The target is a transcriptional regulator of the AsnC family from Alteromonadales, possibly a single domain of it: MAKKHIKLDRMNRRILSELQSNARISNHDLSEIIGLSPSACLQRVKALEDAGFIIGYTMVTNVDKLCINVKAYAHFTLKSNTYEHCAVFEKGIRKYIEVVDCMKVNGSINYIAFMMCSTIEDFNRVCNDMMQGALGIEKITSHFVLDTAKWFGGYPLETLEWKAQEE

The starting design is a 69-residue minibinder: MEEKERSYRLKSKKPNGEDYEMKVIEVDGDLYIKQKNSKGEKLYFEMFSEEFAEFLKMLMKSYDVERIN

Predicted complex (target, then binder):
Amino acid sequence: MAKKHIKLDRMNRRILSELQSNARISNHDLSEIIGLSPSACLQRVKALEDAGFIIGYTMVTNVDKLCINVKAYAHFTLKSNTYEHCAVFEKGIRKYIEVVDCMKVNGSINYIAFMMCSTIEDFNRVCNDMMQGALGIEKITSHFVLDTAKWFGGYPLETLEWKAQEE
Amino acid sequence: MEEKERSYRLKSKKPNGEDYEMKVIEVDGDLYIKQKNSKGEKLYFEMFSEEFAEFLKMLMKSYDVERIN
């Protein structure tokens, strides 16, 4: 059966914003905030999930209270910037659990990755493993994180322009 | 533009650990750091000069650090 087209109406937009702020909210509490019956709210949430607008749920730990760690932003310069070389790097970098995220950027460097390790020696070992691999890396320049001034709290859905919906 | 250079030997405290030679270049309060292992592989770090003491403390947890110049 073909997937049903879902509209991002005002209620669905509010559902997304509320869930981003509190993913553990009960359906009952969410339905009261939105102004829907519990069954209608549940149906909308499931439809948003099925349509891929909600790609998952996660919890965020206070790693500084739990684990000895060092954090760094690693800047990667590749030996070549062709599509093929970028694809090889991207496939290879996904294998490193120490790489929390990795973004392709414009300018004199090609990628910026947020990395987390227990010690600087572990960080150096991981980076040298990347350098020795077939990832095509020319240079890694790193900046250690001194403090987290603002934690990730979700995307600013309330201030972004929503894409137009087709009828 | 004024440059200042310092070199260090980083000897891993672990028997299987990699040793490094570290070169630190200071330009107008910015530090440009290169660490090179025995295989000739290089890793780079950047920070302000006033942040170097904390960086050294982190290194000393894993390495015996000796200034060579």

All structures and binding effects described here come from computation, not experiment.

The binder lays its fourth strand alongside a target strand, with Y44 and E46 forming backbone hydrogen bonds to the target's I140 and S142. From the same strand, E41, L43 and F45 reach a target helix running from I120 to Q132. The binder's helix rests F55, M58 and L59 against the target's I120, while its S12, Y20 and Q35 hydrogen-bond to the target's E121, N128 and N124, respectively.

The first mutant carries L43T, replacing a leucine that lies against N124, C127 and N128 of the target helix. The predicted effect on affinity is detrimental, and the binder no longer has a well-defined position. Threonine, shorter and more polar, probably cannot cover the same surface.

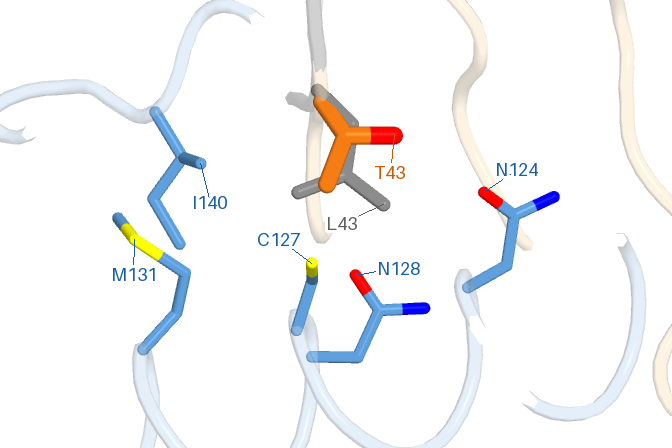
L43T beside target N124, C127 and N128, with the old side chain gray, the new one orange and target residues blue. In every panel, a dashed line is a polar contact in that particular model; some don't hold up in repeat predictions, and the text doesn't count them.

E18L and L59R alter a loop glutamate that grazes the target's E121 and a helix leucine that touches its I120. As far as modelled binding goes, the pair is detrimental. No reliable pose emerges. A charge beside the nonpolar I120 is a plausible cause, although the swaps are not tested separately.

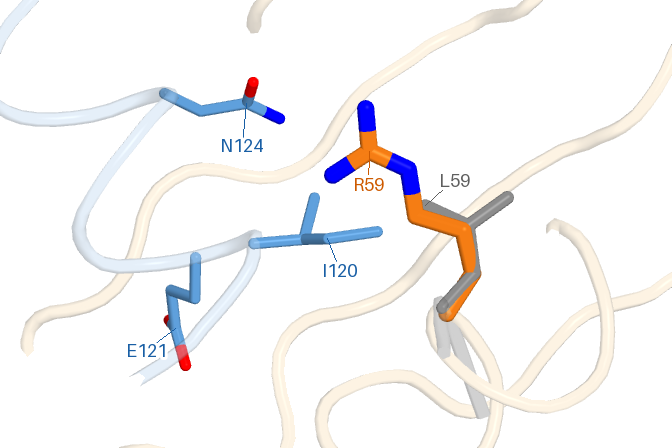
L59R near target I120 and E121, overlaid on the earlier pose.

F55R and S62Y replace a ring lying on the target's I120 and F144 and a serine just within reach of its T119 and E121. Were the binder to take on both, the expected result would be a loss of binding. Its placement becomes uncertain. Arginine may suit the hydrophobic patch poorly, or tyrosine may crowd its edge.

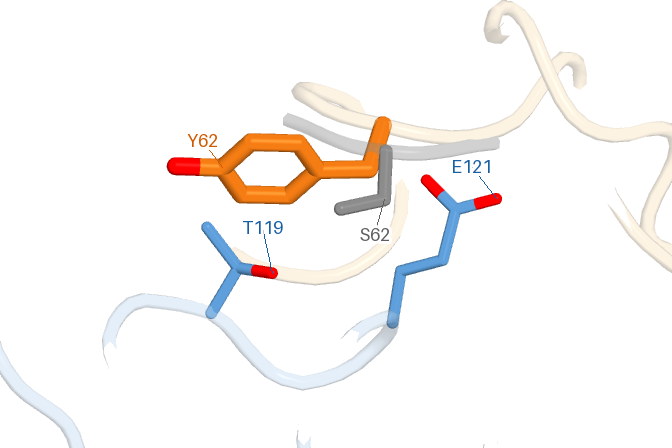
S62Y near target T119 and E121, overlaid on the earlier pose.

The next mutant combines F45Y, at a ring touching the target's F123, S142 and F144, with L59M, next to its I120. Computed affinity probably stays level with the starting design, which is retained. Both new residues preserve the packing, and the tyrosine adds a hydrogen bond to target N124 without evident net gain.

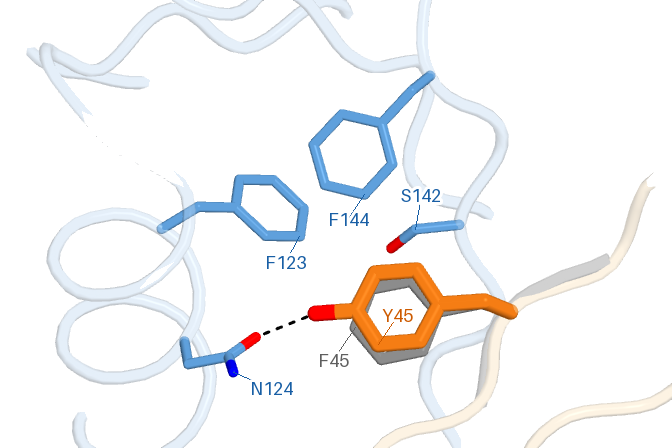
F45Y among target F123, N124, S142 and F144.

E18Y returns to the loop glutamate that skims the target's E121. For this mutant, predicted affinity holds steady, and the swap is not kept. The tyrosine only brushes target E121 and N128, probably too lightly to matter.

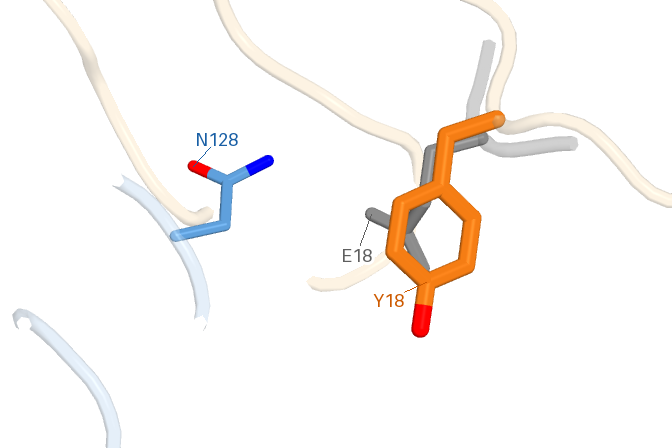
E18Y near target N128.

E46S changes a strand residue that leans on the target's T141 and pairs with the backbone of its S142; S62L accompanies it at the interface rim. The modelled effect on affinity is detrimental, with no dependable docking. Serine retains the backbone groups, so lost side-chain packing or the bulkier leucine may be responsible.

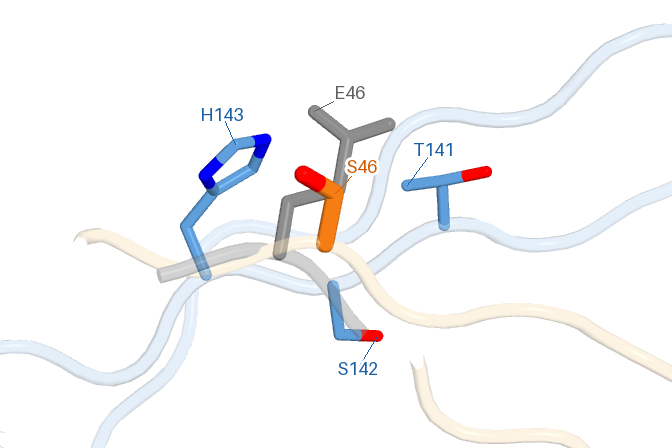
E46S beside target T141, S142 and H143, overlaid on the earlier pose.

S12F replaces a hydrogen-bond partner of the target's E121, while Y44H alters the strand-pairing tyrosine that covers its K139 and T141. For predicted binding, the combination is detrimental. The model cannot place the binder with confidence. Phenylalanine lacks serine's hydroxyl and histidine offers a smaller ring, so either could be costly.

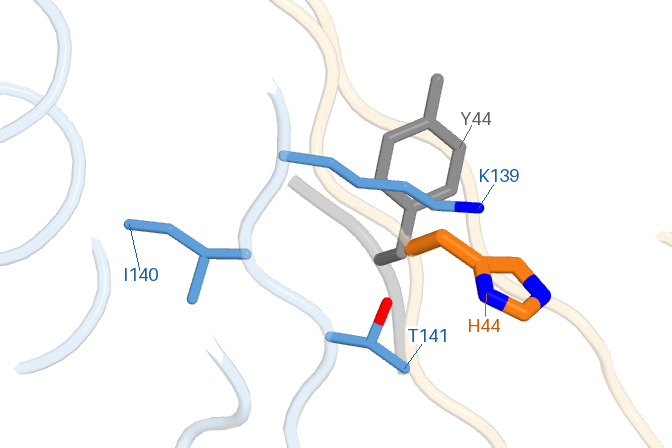
Y44H beside target K139, I140 and T141, overlaid on the earlier pose.

E46V and S62A revisit the glutamate on the target's T141 and the serine near its E121. Taking on both would be expected to weaken binding. The pose is again unresolved. Valine generally suits strands, so the loss hints that glutamate's reach or charge matters, though removing the serine hydroxyl could contribute.

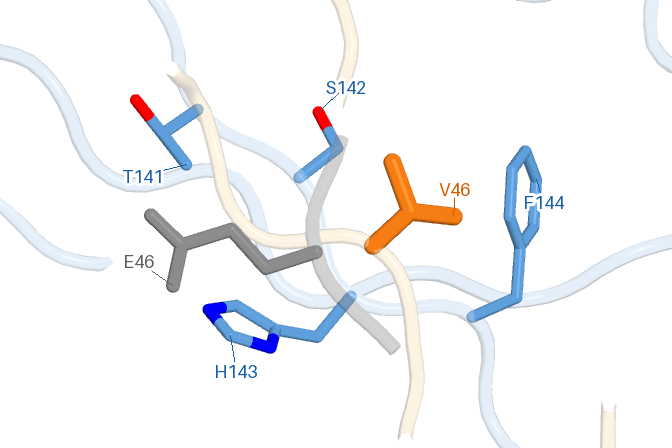
E46V beside target T141 through F144, overlaid on the earlier pose.

E18K reverses the loop charge near the target's E121, and E46Q neutralizes the glutamate on its T141. Modelled affinity probably sinks below that of the starting design, and no convincing complex forms. Glutamine preserves length, which suggests a role for charge at position 46, but every swap there has had a companion.

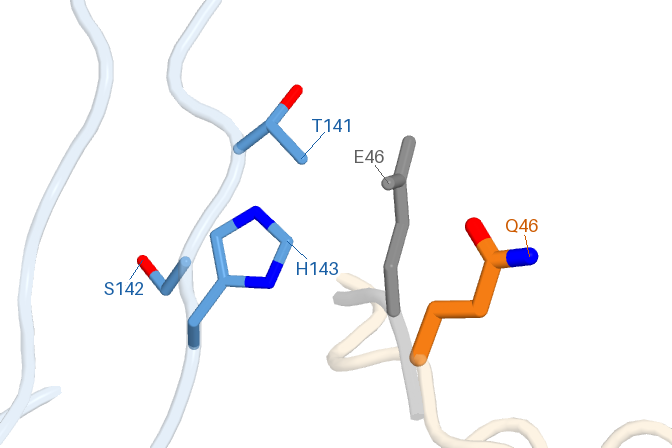
E46Q beside target T141, S142 and H143.

E41I replaces a glutamate that touches and hydrogen-bonds to the target's Q132, and E51H replaces another resting on its L146. Predicted affinity improves greatly, making this mutant the best design so far. I41 contacts target M131 as well as Q132, and H51 stays on L146. The binder's K39 takes over hydrogen bonding to Q132, while its L43 loses contact with N128. Added hydrophobic packing and the removal of negative charge are both plausible causes, and neither swap can claim sole credit.

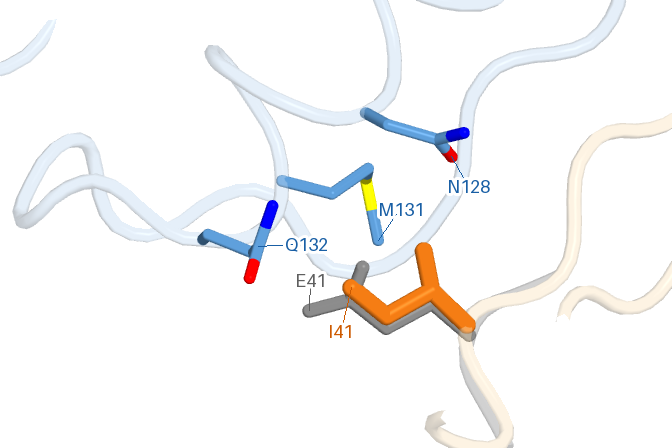
E41I beside target N128, M131 and Q132.

On this new background, F45Y is tried alone, at the ring facing the target's F123, S142 and F144. The computed effect on affinity is beneficial, and the swap is carried forward. Tyrosine keeps F123 and S142, slips from F144 in this model, and hydrogen-bonds to target N124. That bond probably helps; its earlier lack of net benefit may reflect L59M or the different background.

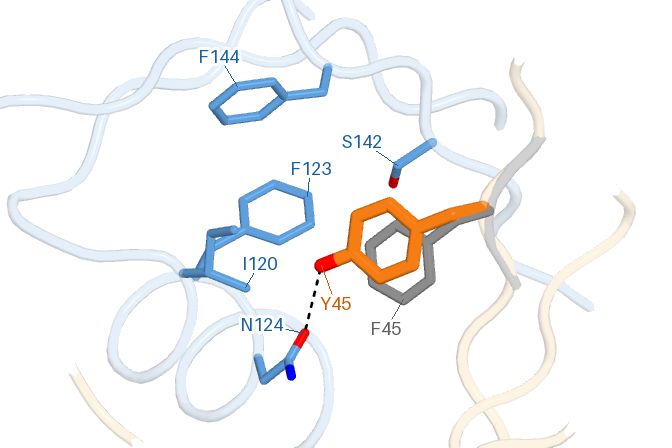
F45Y among target I120, F123, N124, S142 and F144.

N16D alters a loop residue with no lasting target contact, and Y63F removes the hydroxyl from a ring lying on the target's E121. As far as predicted binding goes, the pair is beneficial, and both join the best design so far. D16 remains away from the target and F63 still touches E121, so the contacts do not explain the gain.

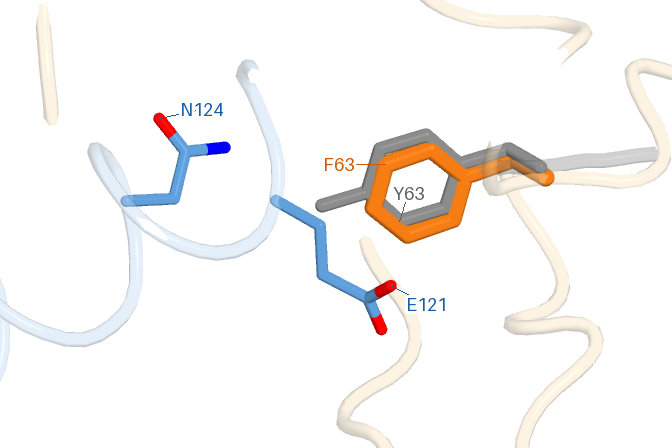
Y63F near target E121 and N124.

Y44E and Y45E replace neighboring rings, one over the target's K139 and T141, the other against its F123, S142 and F144. Adopting them would bring a large predicted loss of binding. No stable placement is found. The likely cost is losing aromatic surface while pushing a carboxylate toward the target's phenylalanines.

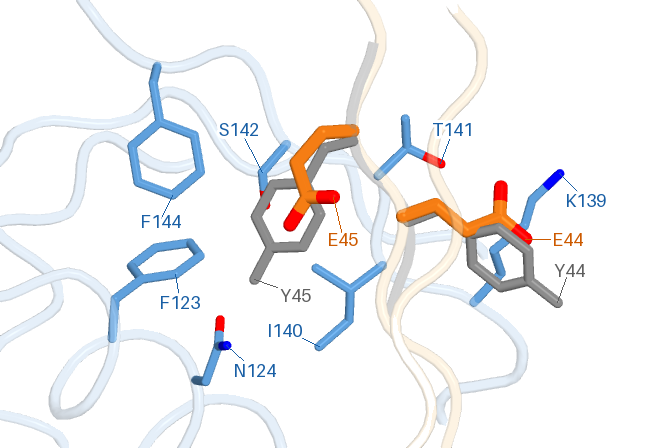
Y44E and Y45E with target F123, N124 and K139 through S142, plus F144.

L43A trims the leucine that now contacts the target's N124, C127 and I140. Modelled affinity probably sinks far below the best design so far, and the binding arrangement becomes doubtful. Like threonine, alanine seems too short to fill the space between the target's helix and strand.

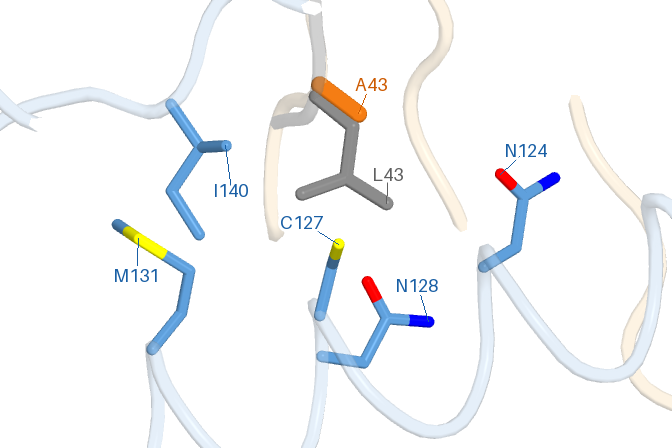
L43A among target N124, C127, N128, M131 and I140.

G17Y changes a loop glycine that scarcely meets the target's E121, and F63N replaces the ring against that same glutamate. Expected affinity declines sharply. Yet Y17 lies against target E121 and R125 and hydrogen-bonds to D122 and R125, while N63 hydrogen-bonds to E121. These additions may not repay the loss of glycine's backbone freedom or of aromatic packing.

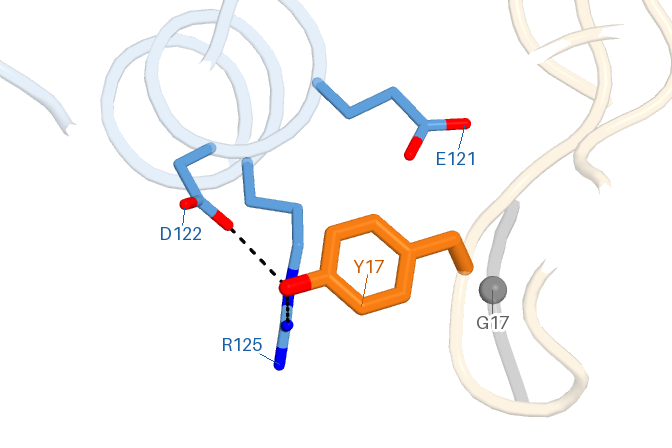
G17Y beside target E121, D122 and R125.

L43Q and F63H put polar residues in place of the leucine on the target's N124, C127 and I140 and the ring on its E121. The predicted effect on affinity is strongly detrimental. Q43 touches N124 and hydrogen-bonds to its backbone and to N128, but gives up C127 and I140. H63 makes no persistent contact, and the binder's S12 loses its bond to E121. The new polar bonds apparently cannot replace the lost packing.

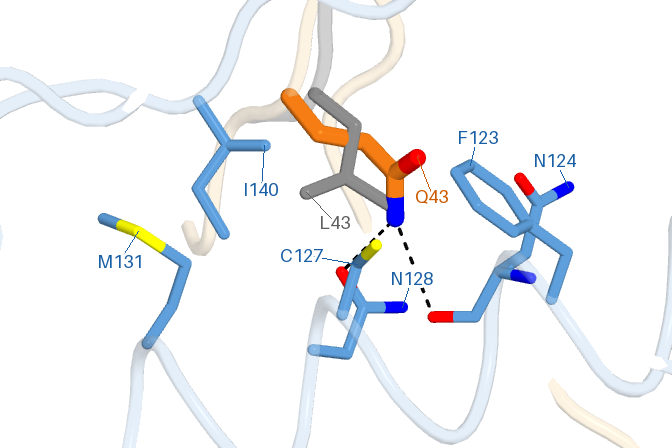
L43Q among target F123, N124, C127, N128, M131 and I140.

The best design overall carries N16D, E41I, F45Y, E51H and Y63F. It is predicted to bind far better than the start, with a confidently modelled interface: MEEKERSYRLKSKKPDGEDYEMKVIEVDGDLYIKQKNSKGIKLYYEMFSEHFAEFLKMLMKSFDVERIN

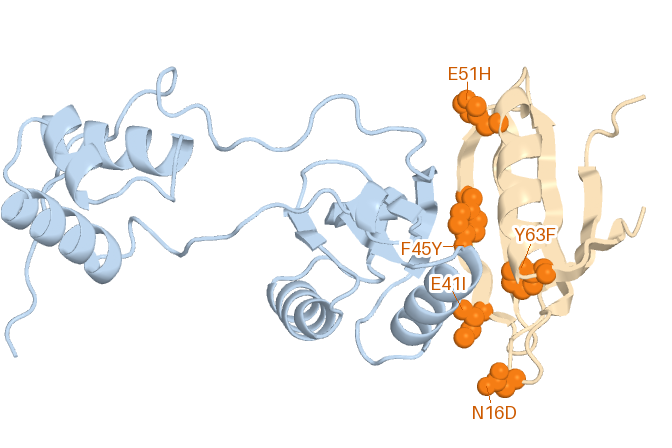
The final complex, target pale blue and binder pale orange, with changed side chains as orange spheres.

For this target, the predictions favor a binder strand paired with its I140 and S142 and backed by substantial side chains. The clearest preferences, from single swaps, are leucine at binder position 43, against target C127 and I140, and tyrosine at 45, combining aromatic packing with a hydrogen bond to N124. Paired swaps support tyrosine at 44, glutamate at 46, isoleucine at 41 together with histidine at 51, and phenylalanine at 63 together with aspartate at 16. The favored design also keeps nonpolar residues at 55, 58 and 59 over target I120, with hydrogen bonds to E121, N128 and Q132 around the rim. The predictions disfavor short or polar residues at 43, charges facing the hydrophobic patch, and trading established packing for extra hydrogen bonds.